Student: What is the target?

Tutor: It is the ribosomal silencing factor RsfS from a Bacillota bacterium. The site spans a strand surface, the neighbouring loops and a helical stretch.

Student: The target sequence is: MKPEQVAALVAKSALDKKAEDVVILDMQELPPMTDYFVICTANNNLHQRAVRDEIIARTKEAGIKLRHREDGEGSRWVLLDYGDVVVHIFQQAEREFYALERLWGDAPKLAVSP

The starting design, a 75-residue minibinder, is: MADKQKVLFELYEFAKELGMINWQKIKVLTAVGTAILDELETKTDEEVVKRGKELIEKYKKTDLTLEEIIEDARQ

Co-folded model of the target and the binder:
Amino acid sequence: MKPEQVAALVAKSALDKKAEDVVILDMQELPPMTDYFVICTANNNLHQRAVRDEIIARTKEAGIKLRHREDGEGSRWVLLDYGDVVVHIFQQAEREFYALERLWGDAPKLAVSP
Amino acid sequence: MADKQKVLFELYEFAKELGMINWQKIKVLTAVGTAILDELETKTDEEVVKRGKELIEKYKKTDLTLEEIIEDARQ
């Protein structure tokens, strides 16, 4: 599956679990860390875990290997590393405070359809 | 005022030179980049790169979360 298709699958999975403000950033023309970021917002800890778990389940079903995760106890910023796609699941306050989109704001955004 | 893309590229190259594996680079560069965001607007390329390299060295093998790195770096 191509990186763009992985990003789209992740974004759709987040939307299916009612994540808010789902965006895909095209990182390909920026420092070569990864090809795409997928960023979304969950309402609370339980919702954040549900979004995380849905993304992991859908990617596993598609044969896409999760390489690393940062979702330790108490964290309100979940990171899933698929290599060419990196997923960020925030709660609203943390999304605004850490301002990840400000850091990478030159990246083009891909359309995300429900 | 510093050039954000140039600074981030130099920090990425520094992390590569340190031999950091991919997930370490993603975690640490994301946290360090976030921590220095405001400095990009007030300091020179050289000042921000120097600060960023110090932070990368400090956190390259950390057990801290992304949030903890940023909070610690921003003191």

How do we judge the swaps?

Tutor: Each design is compared with the baseline, the best so far. Every structure and outcome here is a model's prediction, with no laboratory measurement behind it.

Student: Take L37F with D38Q. In binder helix 2, L37 rests against target R102 and L103, and D38 forms a salt bridge with R102.

Tutor: The design ranks about level, so the baseline stays. F37 keeps both partners, while Q38 has no lasting contact. That salt bridge may be dispensable, or the swaps may offset each other.

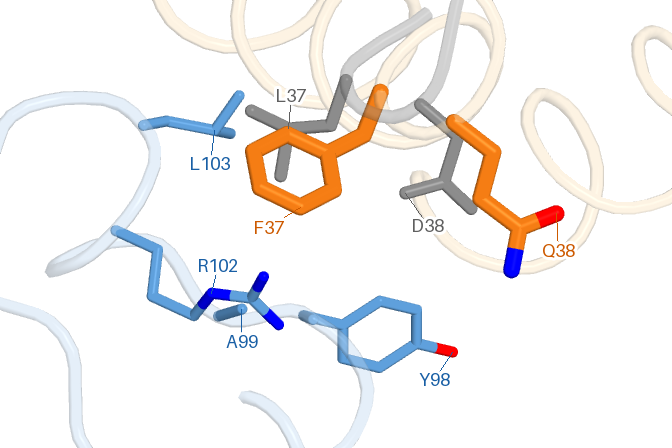
L37F and D38Q near target Y98, A99, R102 and L103, with old side chains gray, new ones orange and target residues blue. The close-ups each come from a single predicted structure, whose polar contacts are dashed; the description keeps to bonds found in a majority of the models.

Student: What about L8F with F9R, in helix 1? L8 touches target L103 and W104, and F9 touches P32.

Tutor: The pair is superior by the score and enters the baseline. F8 keeps L103 and W104 and adds P31, which R9 only grazes. An aromatic ring plausibly fills this nonpolar patch more fully, though neither swap can be credited alone.

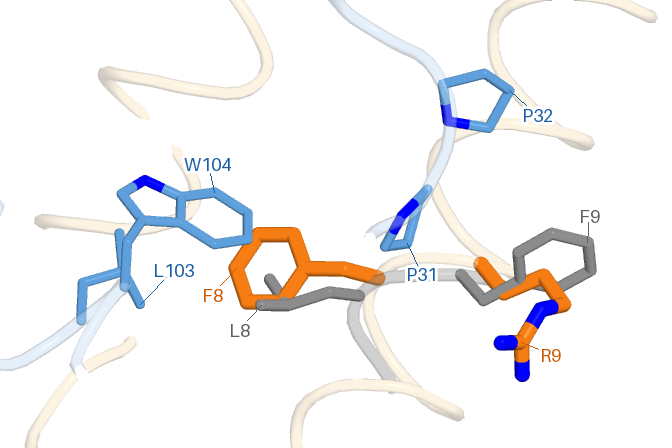
L8F and F9R with target P31, P32, L103 and W104.

Student: And F8H with D38P? F8 lies against target P31, L103 and W104, while D38 pairs with R102.

Tutor: This design ranks worse. H8 loses L103, P38 makes no stable contact, and binder L37 slips off R102. Histidine is more polar than phenylalanine, and proline tends to disrupt a helix, so either could be responsible.

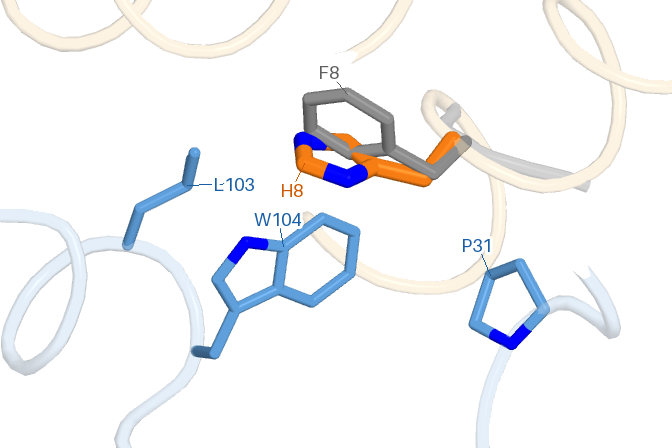
F8H with target P31, L103 and W104.

Student: How does R9K fare? R9 just brushes target P31.

Tutor: The predicted effect is neutral, and R9 stays. Lysine makes the same glancing contact, so these long, positive side chains seem interchangeable here.

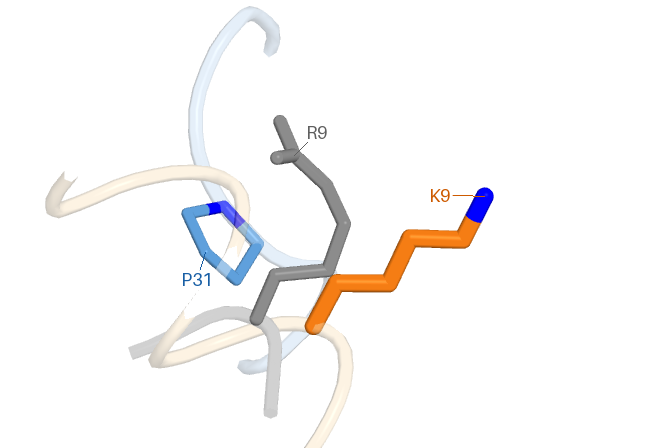
R9K beside target P31.

Student: In helix 2, I26 sits against target V86. What does I26V do?

Tutor: It performs much like the baseline in silico and is not kept. Valine still reaches V86, suggesting that isoleucine's extra carbon adds little.

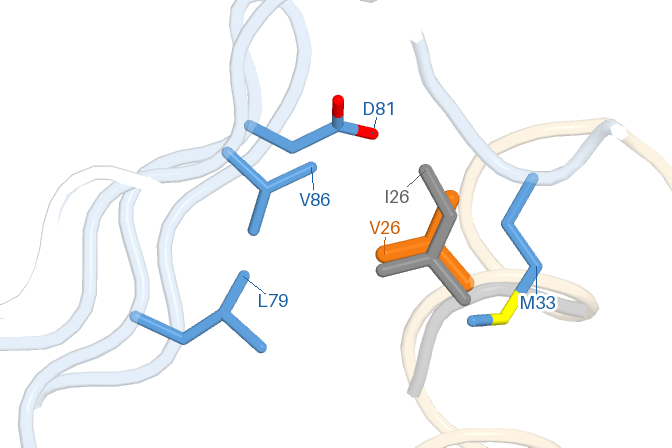
I26V with target M33, L79, D81 and V86.

Student: What about M1P? M1, in the binder's opening loop, has no regular partner on the target.

Tutor: The predicted effect is strongly positive, and P1 joins the baseline. Proline makes no lasting contact either, so the contacts do not explain the gain. It might help organize the start of helix 1, but that is a guess.

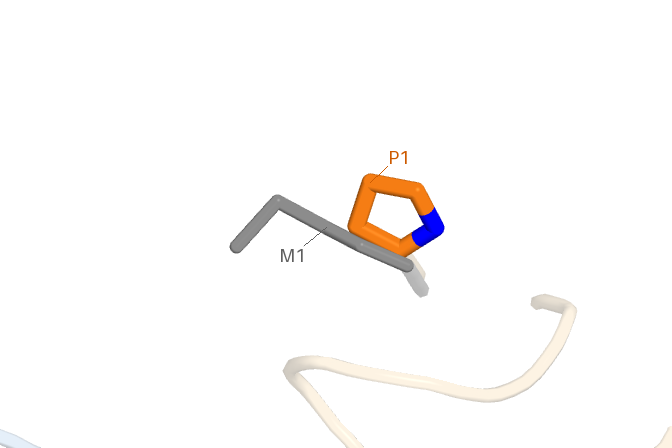
M1P, with no target residue close enough to be drawn.

Student: Now K4D. In helix 1, K4 hydrogen-bonds to the backbone of target L103.

Tutor: It is predicted to bind far worse. D4 forms a salt bridge with R102, but the pose shifts, with binder Q5 leaving L30 and F8 leaving P31. Lysine can donate a hydrogen bond to a backbone carbonyl and aspartate cannot, so the swap probably removes an anchor that the new bridge fails to replace.

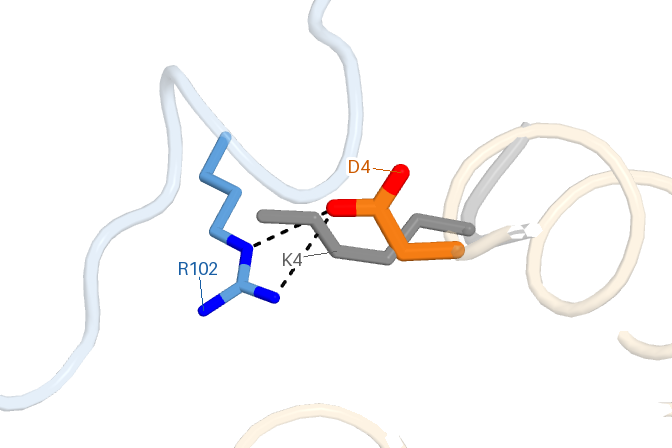
K4D and target R102, with the old binder laid onto the new pose.

Student: T34, in helix 2, touches target Y98. What happens with T34E?

Tutor: The design underperforms badly in silico, although E34 reaches L100 and L103 as well as Y98. Those neighbours are largely nonpolar, and burying a charge among them likely costs more than the added contact repays.

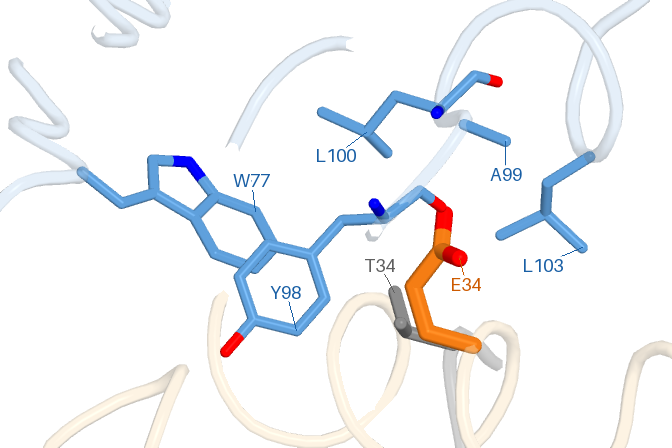
T34E with target W77, Y98, A99, L100 and L103.

Student: And N22F? N22, also in helix 2, makes no consistent target contact.

Tutor: It ranks far worse, and the prediction cannot place the binder with confidence. A bulky ring might crowd the interface or disturb the binder's fold, but there are no reliable contacts to settle the cause.

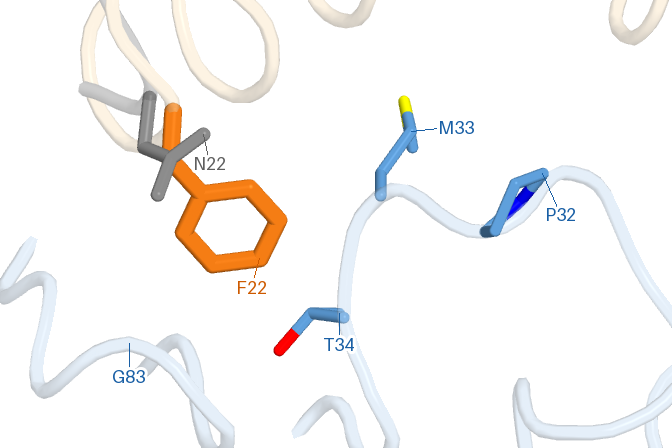
N22F laid onto the earlier design's pose, near target P32, M33, T34 and G83.

Student: Consider L37D with L66I. L37 meets target R102 and L103, while L66, in helix 4, covers E70, W77 and L79.

Tutor: By the score, this is greatly inferior. D37 bridges to R102 but gives up L103, and binder E41 loses its own bridge to R102. I66 retains only W77. Both swaps shed nonpolar packing, and the acids may compete for the arginine, so the blame cannot be divided.

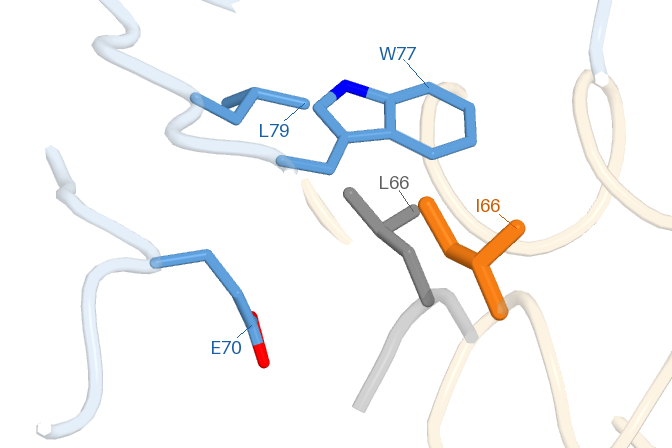
L66I with target E70, W77 and L79.

Student: What of W23L? In helix 2, W23 leans on target H68.

Tutor: The predicted effect is strongly negative. L23 still touches H68, but leucine probably cannot match the broad, flat surface that tryptophan offers a histidine ring.

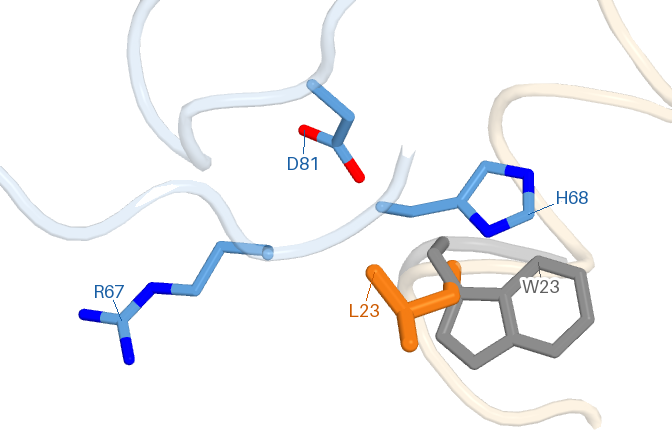
W23L with target R67, H68 and D81.

Student: In helix 4, I70 contacts target W77 and Y98. How does I70V compare?

Tutor: It outperforms the baseline in silico and is carried forward. V70 touches only Y98, while binder T30 gains L100 and binder E67 gains a hydrogen bond to the backbone of R76. The smaller side chain may let its neighbours settle more closely.

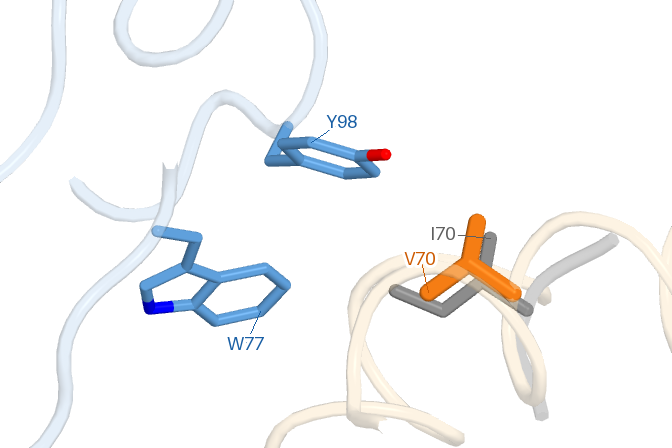
I70V with target W77 and Y98.

Student: With V70 in place, what does W23L do? W23 still rests on target H68.

Tutor: That design ranks far worse. L23 touches R67 as well as H68, and binder T30 loses L100. Picking up another partner apparently does not make up for the missing ring.

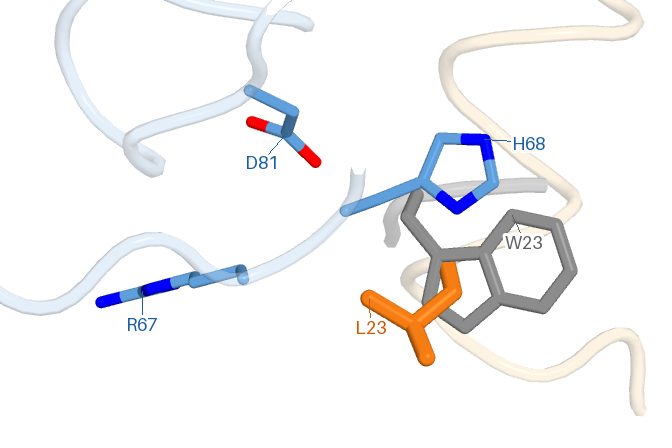
W23L in the V70 background, with target R67, H68 and D81.

Student: What about F14Y? F14 is in helix 1 and has no persistent target contact.

Tutor: It is inferior by the score. Y14 has no such contact either, so the interface offers no explanation. The added hydroxyl could be unwelcome in the binder's own packing.

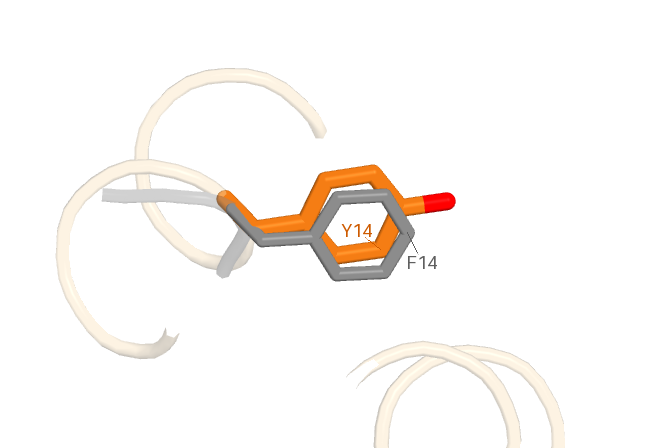
F14Y, with no target residue near enough to show.

Student: Suppose N22F and T34E come together. N22 has no regular partner, while T34 touches target Y98 and hydrogen-bonds to its backbone.

Tutor: The pair is predicted to bind much worse, and no trustworthy pose emerges. Each swap was already costly alone, and N22F was enough to leave the placement uncertain.

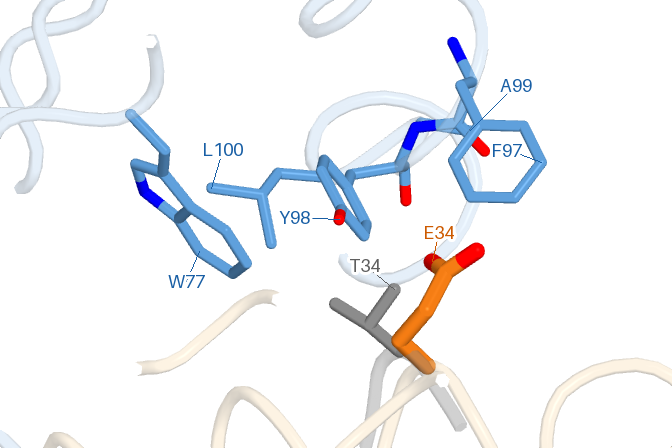
T34E with target W77, F97, Y98, A99 and L100.

Student: And Q5I with W23L? In helix 1, Q5 hydrogen-bonds to the backbone of target E29 and touches L30, while W23 lies on H68.

Tutor: It underperforms by a wide margin in silico. I5 keeps L30, but its side chain cannot hydrogen-bond, and L23 touches R67 and H68. W23L alone carries a large penalty, so the effect of Q5I remains unclear.

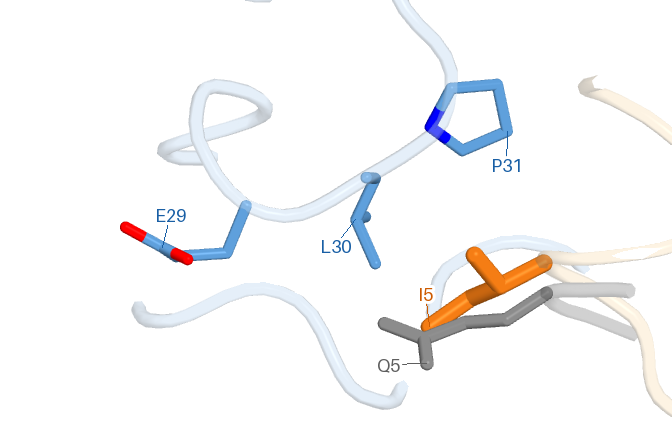
Q5I with target E29, L30 and P31.

Student: Which design comes out best overall?

Tutor: The one carrying M1P, L8F, F9R and I70V. It ranks far better than the start, and its predicted interface is confident.

Its sequence is: PADKQKVFRELYEFAKELGMINWQKIKVLTAVGTAILDELETKTDEEVVKRGKELIEKYKKTDLTLEEIVEDARQ

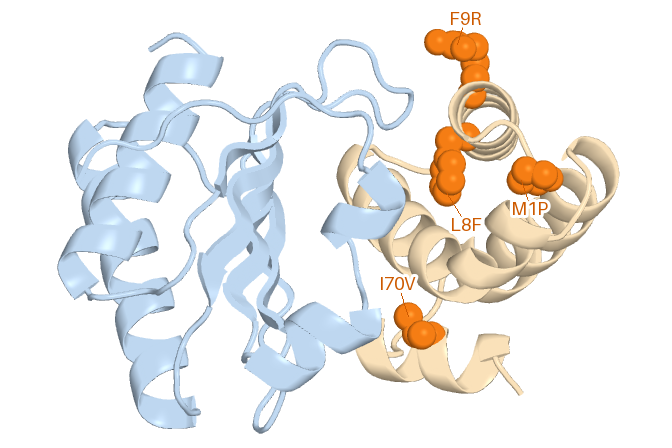
The final complex, with the target pale blue, the binder pale orange and side chains that differ from the start as orange spheres.

Student: So what does this target want from a binder?

Tutor: The predictions favor nonpolar packing edged with polar anchors. In binder helix 1, they favor a hydrogen-bond donor, K4, at the backbone of target R102 and L103. F8 covers target P31, L103 and W104, though it was introduced together with R9. Binder Q5 and Y12 engage the target loop from E29 to M33.

In helix 2, they favor a large aromatic, W23, against target H68, a small uncharged T34 against Y98, and a hydrophobic residue at 37 beside L103. Binder K27 pairs with target E70, and D38 and E41 with R102, although the value of these bridges is never isolated. In helix 4, L66 and E67 hold the region around target W77, and valine is preferred to isoleucine at 70. Proline is favored at binder position 1 for reasons the contacts leave open, while 9 and 26 tolerate conservative swaps.

The predictions argue against acids at binder positions 4 and 34, phenylalanine at 22, leucine at 23 and tyrosine at 14. They also disfavor the pairs F8H with D38P and L37D with L66I. A new salt bridge or extra contact is a poor trade here when it comes with a buried charge or displaced packing.